Client: The target, tail protein X from a bacterial P2-like prophage, ends in a tryptophan, the only one in its chain. I have a nanobody design against it, numbered sequentially.

Target: MSVIYRTKQGDVLDAIVFKHYAGQTGALEQVLIANRGLAASGAVLPAGIAVTLPDLPKPKSKESVRLW

Starting nanobody: QVQLVESGGGSVQAGGSLRLSCAASGYTSIILRMGWFRQAPGKEREGVAALHLYTGSPYYADSVKGRFTVSLDNAKNTVYLQMNSLKPEDTALYYCAAEVLEFDGSGGYWLEYYWGQGTQVTVSA

Backbone model:
């Protein structure tokens, strides 16, 4: 079950994701994958963007080592 | 696919400053972090500084904290490294790196790192 959230001026993507998913691991990545064009907007979003907030399954395979 | 172009390297006396820049280009890539690694001859490559593009969370190696600052110009997809109070031990080849979120279209994802060709920083006593 996906939810569509319409942004307000100055919304921060990290905050939207945290509020909706309560800190679930991988949530930011899944939202970015579900909203391919959103990456061009960066962390702070303009008003009126439709952000799809997908229902998140178990963590995905193919995790890799983070270097920083 | 992400392409990274570094600039700003050079020679400077101890105590001096340099500013490195790295411009990223790449169609459809989701970059999570951008930052800098360095490698001196005979040593392992080490992380220097990075910035998470969505959370603003910085990383700094202990050896550079308080002297180096990483920053981002979102409009230009460009990350900067301001290096102040440079020491001879900062001499190295500095690489820009981008941590990219890749996915296979079926819900799997992984982190892929893309590297610039490096810019030399030389700090003389």
């Amino acid at each position: 079950m996906s939810v569509i959230y319409r942004t307000k001026q100055g919304d921060v993507l990290d905050a939207i994701v945290f509020k909706h998913y309560a800190g679930q691991t991988g949530a930011l990545e899944q939202v970015l994958i579900a909203n391919r064009g959103l990456a061009a907007s960066g962390a702070v979003l303009p008003a009126g963007i439709a952000v799809t907030l997908p229902d998140l399954p178990k963590p995905k395979s193919k995790e890799s080592v983070r270097l920083w | 696919q992400v392409q990274l172009v570094e600039s700003g390297g050079g020679s400077v006396q101890a105590g001096g400053s340099l500013r490195l820049s790295c411009a990223a280009s790449g169609y459809t890539s989701i970059i999570l972090r951008m930052g800098w690694f360095r490698q001196a001859p005979g040593k392992e490559r080490e992380g220097v500084a990075a910035l998470h593009l969505y959370t603003g969370s910085p990383y700094y190696a202990d050896s550079v904290k308080g002297r180096f600052t990483v920053s981002l110009d979102n409009a230009k997809n460009t990350v900067y490294l301001q290096m102040n109070s440079l020491k001879p031990e900062d001499t190295a080849l500095y690489y820009c790196a981008a941590e990219v979120l890749e996915f296979d279209g079926s819900g799997g994802y992984w982190l892929e790192y893309y590297w610039g060709q490096g810019t030399q920083v030389t700090v003389s006593a």

Consultant: The nanobody's CDR2 and framework gather around that target residue, Trp68, while CDR3 reaches across a target helix at Glu29 and Ile33. Every structure and outcome here is computed, with nothing measured at the bench.

Client: Would Ala97→Lys, Leu101→Phe and Phe103→Leu in the nanobody be a gain or a loss for binding?

Consultant: A large predicted loss. Ala97 rests against target Trp68, and the other two cover target Ile33. The design has no reliable pose, so the cause is unclear. The parent sequence, our best so far, stands.

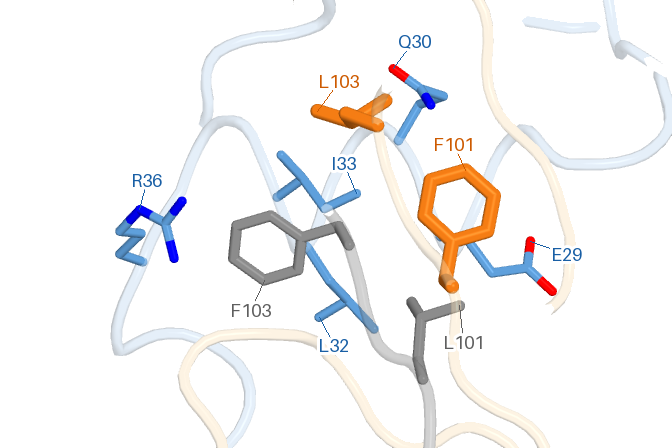
Leu101→Phe and Phe103→Leu near target Glu29, Ile33 and Arg36, with old side chains gray, new ones orange and target residues blue. Dashes in these pictures mark polar contacts in a single prediction; the text counts only contacts that most of the models share.

Client: Does a design with Glu99→Ser and Gly107→Ser bind more tightly than the parent sequence?

Consultant: No, less tightly, by prediction. Glu99 lies against target Trp68, and Gly107 grazes target Gln30 and Lys60. Serine may be too short at 99, but no clear pose confirms it.

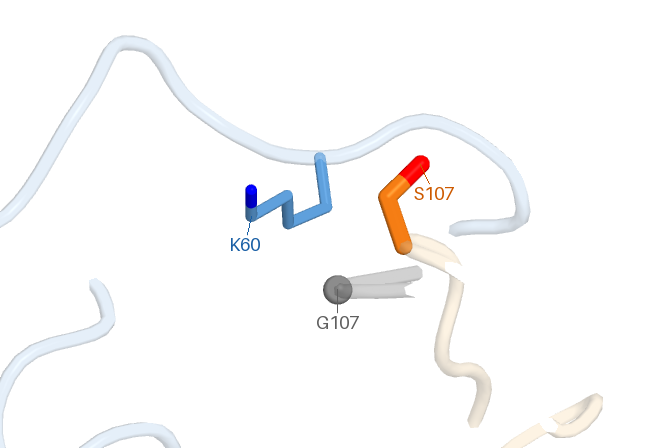
Gly107→Ser near target Lys60, overlaid on the earlier pose.

Client: What happens to binding with Ile30→Asn and Phe103→Ile?

Consultant: It is predicted to deteriorate, and the pose becomes uncertain. Ile30 touches target Leu32 and Ala39, a greasy surface that may suit a polar amide poorly, though the substitution at 103 could also contribute.

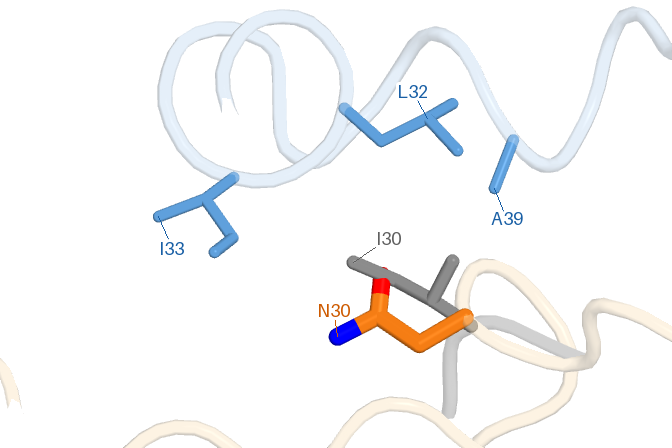
Ile30→Asn near target Leu32 and Ala39, overlaid on the earlier pose.

Client: What do Tyr54→Glu, Tyr59→Trp and Trp110→Gln do to the strength of the complex?

Consultant: They are expected to weaken it, leaving no dependable pose. Tyr54 nestles among target Leu13, Leu28, Leu32 and Gly42, where burying a charge would plausibly be costly. Tyr59's contact with target Trp68 and Trp110's with target Lys62 are also at stake.

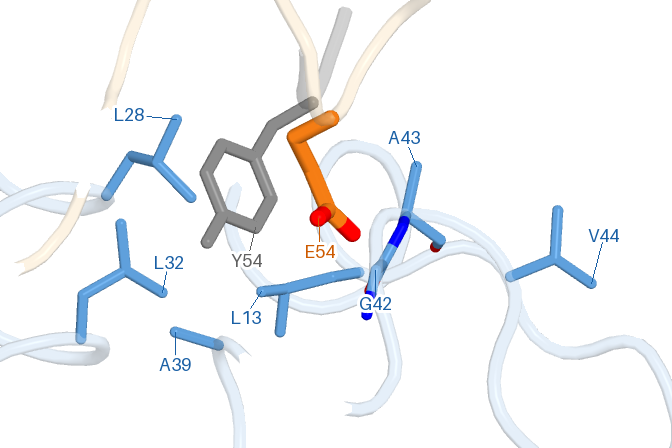
Tyr54→Glu among target Leu13, Leu28 and Leu32, overlaid on the earlier pose.

Client: How would Gly35→Arg change the interaction?

Consultant: It would weaken it greatly, the predictions say. Gly35 just brushes target Trp68. Arginine may not fit among the present neighbours, although no settled pose shows this.

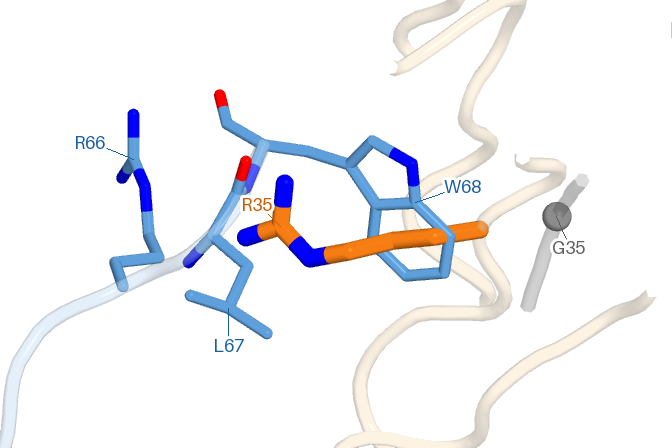
Gly35→Arg near target Arg66, Leu67 and Trp68, overlaid on the earlier pose.

Client: Predict the consequence of Tyr113→Arg for target engagement.

Consultant: Probably weaker engagement. Tyr113 lies along the target's tail, from Arg66 to Trp68, and hydrogen-bonds to its backbone at Leu67. The new pose is unresolved, but repulsion from target Arg66 is one possibility.

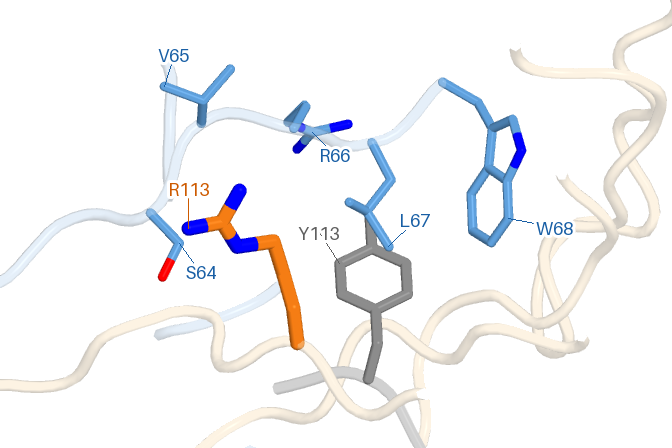
Tyr113→Arg beside target Arg66, Leu67 and Trp68.

Client: Is Thr28→Glu a gain or a loss?

Consultant: A predicted gain, and it joins the parent sequence. Thr28, in CDR1, skims target Arg36, while glutamate makes no lasting contact. Distant charge attraction is conceivable, but the contacts don't explain the result.

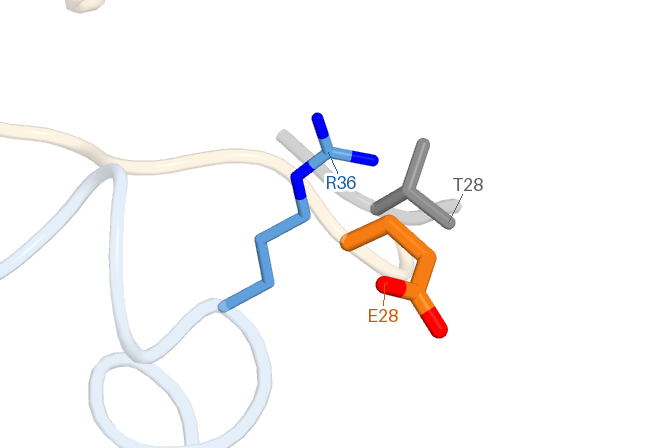
Thr28→Glu near target Arg36.

Client: With Thr55→His, Gly56→Arg and Gly108→Ser, is binding tighter?

Consultant: Yes, tighter in the prediction, and all three are carried forward. Thr55 only leans on target Asp14, whereas histidine also hydrogen-bonds to that carboxylate. Arg56 reaches lightly toward target Val12, Ala43 and Val44, and Ser108 settles against target Lys62. The nanobody's Tyr54 also gains a hydrogen bond to the backbone of target Ala39. No single substitution can take the credit.

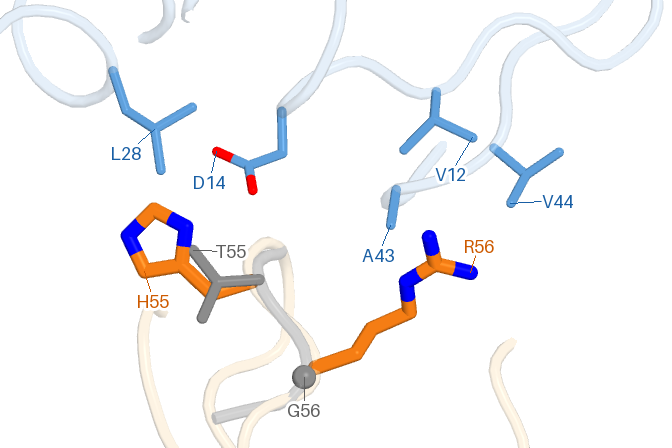
Thr55→His and Gly56→Arg near target Val12, Asp14, Ala43 and Val44.

Client: What becomes of binding with Gly35→Phe, Arg56→Tyr and Ala97→Arg?

Consultant: It is predicted to deteriorate sharply. Tyr56 rests on target Ala43, but positions 35 and 97 both lose touch with target Trp68, and the nanobody's Arg33 lets go of the tail. The added bulk may push the tail away.

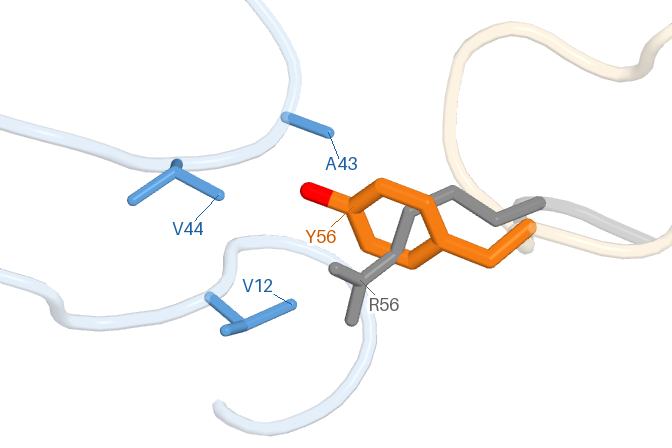
Arg56→Tyr near target Val12, Ala43 and Val44.

Client: What do Gly35→Ile and Glu99→Ile do to the complex?

Consultant: They weaken it severely, as modelled. Both original residues lightly touch target Trp68, and Glu99 also skims target Arg66. Branched hydrophobic side chains may crowd the tail, but there is no trustworthy pose to check.

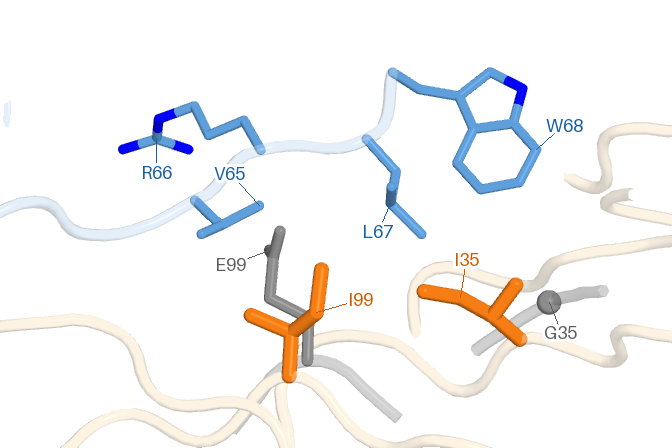
Gly35→Ile and Glu99→Ile near target Arg66, Leu67 and Trp68.

Client: How would Arg33→Val, Phe103→Ile and Ser108→Gly change the interaction?

Consultant: They are expected to weaken it. Val33 keeps contact with target Trp68 and removes a positive charge beside target Arg66, which now forms a salt bridge with the nanobody's Glu99. Ile103 still covers target Ile33. However, Gly108 loosens the contact with target Lys62, and the nanobody's Tyr54 loses its hydrogen bond. Better charge pairing apparently doesn't compensate.

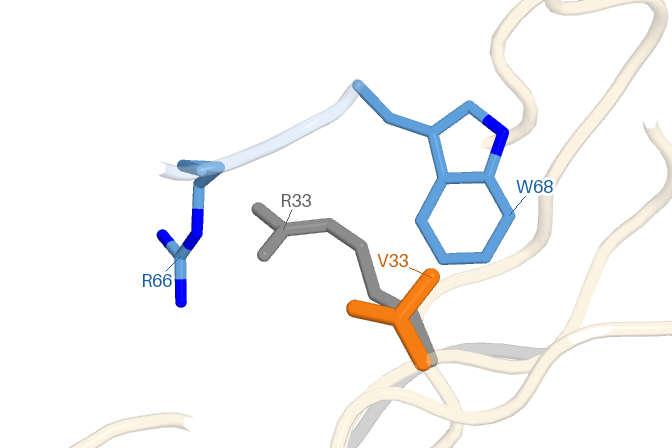
Arg33→Val beside target Arg66 and Trp68.

Client: What is your prediction for Tyr54→Asn, Tyr59→Trp and Gly107→Ala?

Consultant: Probably much weaker engagement, with no firm pose. Asparagine seems too small to fill Tyr54's leucine-lined pocket on the target. Yet both designs that replace Tyr54 also put Trp59 where tyrosine meets target Trp68, so the effects are entangled.

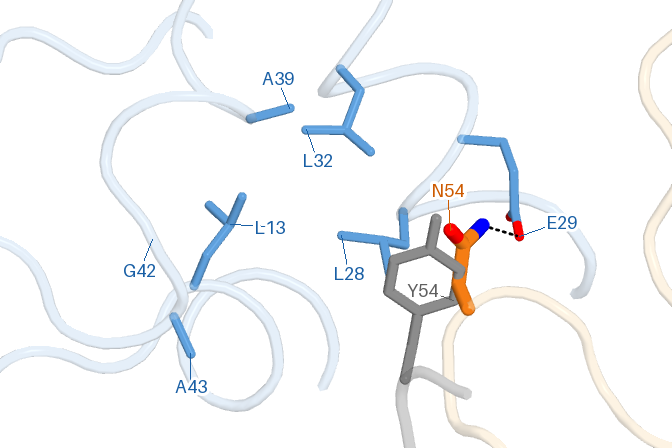
Tyr54→Asn among target Leu13, Leu28, Leu32 and Ala39.

Client: Would Leu101→Thr, Tyr109→Leu and Leu111→Glu be a gain or a loss?

Consultant: A heavy predicted loss. Leu101 and Tyr109 cover target Glu29 and Ile33, Tyr109 also pairs backbones with target Lys62, and Leu111 leans on target Arg66. Smaller side chains may leave the helix exposed, though the design finds no convincing pose.

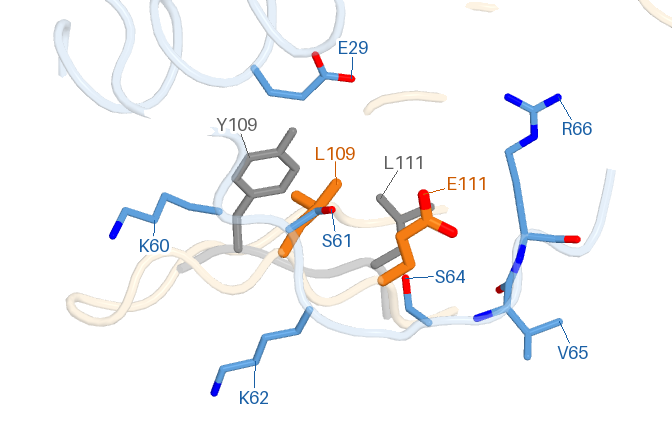
Tyr109→Leu and Leu111→Glu near target Glu29, Lys62 and Arg66, overlaid on the earlier pose.

Client: Does a design with Gly35→Lys and Tyr113→Asn bind more tightly?

Consultant: Yes, it is predicted to, and both enter the parent sequence. Asn113 gives up the tyrosine's contacts, while Lys35 takes over hydrogen bonding to the backbone of target Leu67. The nanobody's Arg33 leaves target Arg66 and Trp68 and, along with Tyr59, meets target Leu67. The nanobody's Leu32 now touches target Glu29. Earlier enlargements at 35 all retain Tyr113, so shrinking it may let the tail shift to accommodate lysine.

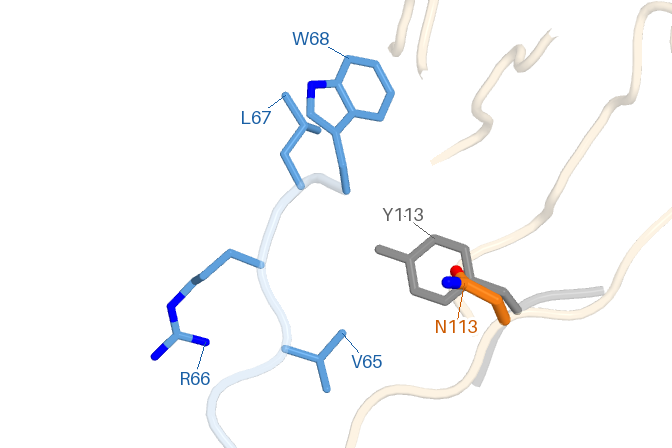
Tyr113→Asn near target Arg66, Leu67 and Trp68.

Client: What happens with Leu32→Ala and Tyr59→Phe in the nanobody?

Consultant: Predicted binding deteriorates badly. Alanine probably cannot reach target Glu29 as leucine does, and phenylalanine drops the hydroxyl from a ring lying against target Leu67 and Trp68. With the pose uncertain, either could matter.

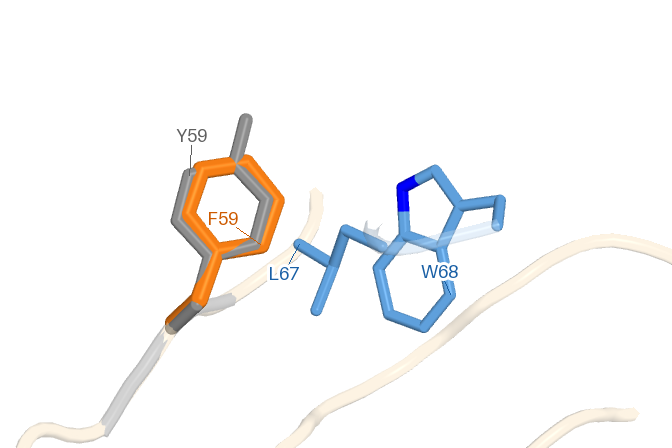
Tyr59→Phe beside target Leu67 and Trp68, overlaid on the earlier pose.

Client: What do Leu32→Tyr and Tyr54→Asn do to the strength of the complex?

Consultant: They are computed to weaken it greatly, and no reliable pose emerges. Tyrosine may be too bulky against target Glu29, and asparagine again removes the ring from the leucine pocket, this time with the nanobody's Tyr59 intact.

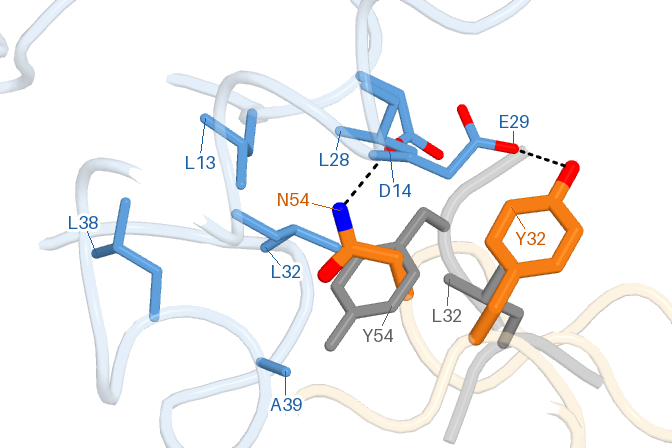
Leu32→Tyr and Tyr54→Asn near target Leu13, Leu28, Glu29 and Leu32.

Client: How would Lys35→Gly, His55→Thr and Arg56→Gly change the interaction?

Consultant: They would weaken it greatly, by prediction. These reversions lose the hydrogen bonds to target Leu67 and Asp14, the contact with target Ala43, and Tyr54's bond to target Ala39. The nanobody's Arg33 also returns to the like-charged target Arg66. Together, these losses plausibly explain the drop.

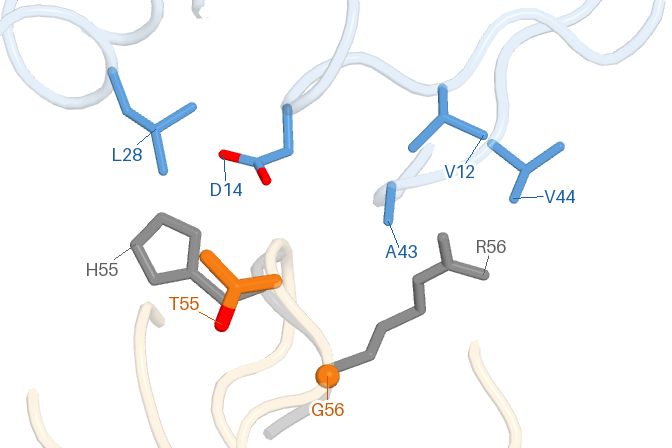
His55→Thr and Arg56→Gly near target Asp14 and Ala43.

Client: Predict the consequence of Ile30→Asn, Tyr54→Phe and Ser108→Gly.

Consultant: Probably far weaker engagement, without a clear pose. Phenylalanine keeps the ring but lacks the hydroxyl that likely bonds to target Ala39. Asn30 again puts a polar group by target Leu32, and Ser108 only grazes target Lys60 beforehand, so the blame can't be divided.

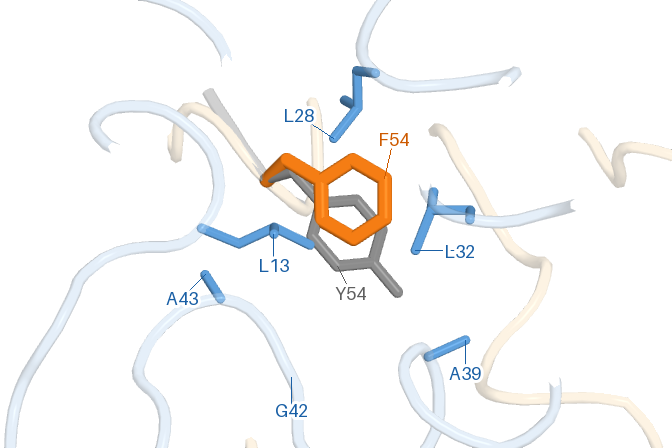
Tyr54→Phe among target Leu13, Leu28, Leu32 and Ala39, overlaid on the earlier pose.

Client: Which design is best overall?

Consultant: The one carrying Thr28→Glu, Gly35→Lys, Thr55→His, Gly56→Arg, Gly108→Ser and Tyr113→Asn. Its predicted binding is far better than the starting nanobody's, with moderate confidence in the interface.

Final nanobody: QVQLVESGGGSVQAGGSLRLSCAASGYESIILRMKWFRQAPGKEREGVAALHLYHRSPYYADSVKGRFTVSLDNAKNTVYLQMNSLKPEDTALYYCAAEVLEFDGSGSYWLENYWGQGTQVTVSA

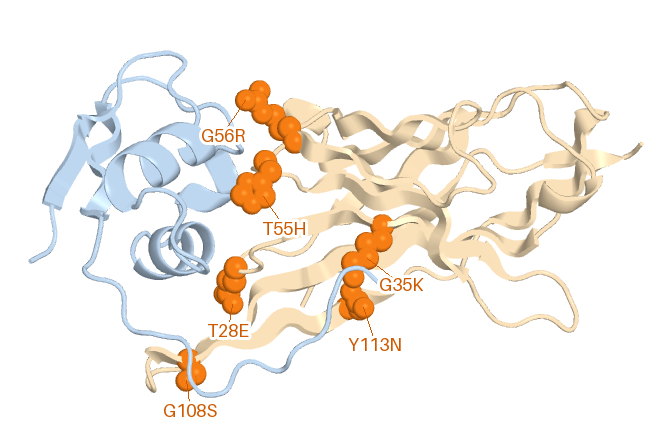
The final complex, with the target pale blue, the nanobody pale orange and side chains that differ from the start as orange spheres.

Client: What does this target want from a binder?

Consultant: The predictions favor tyrosine at nanobody position 54, filling the pocket of target Leu13, Leu28 and Leu32 and bonding to the backbone of Ala39. Beside it, they favor His55 as a hydrogen-bond partner for target Asp14, and Arg56 against target Ala43. The target's helical face prefers hydrophobic cover from the nanobody's Ile30, Leu32, Leu101, Phe103 and Tyr109. Its tail, at Leu67 and Trp68, suits packing from the nanobody's Phe37, Ala50 and Tyr59, plus a backbone hydrogen bond from Lys35, paired with the smaller Asn113.

They disfavor replacing Tyr54, making position 30 polar, putting arginine at 113, and adding bulk at 35 or 97 while Tyr113 remains. Most of those lessons come from combined substitutions, so they are firmer for groups of residues than for any one.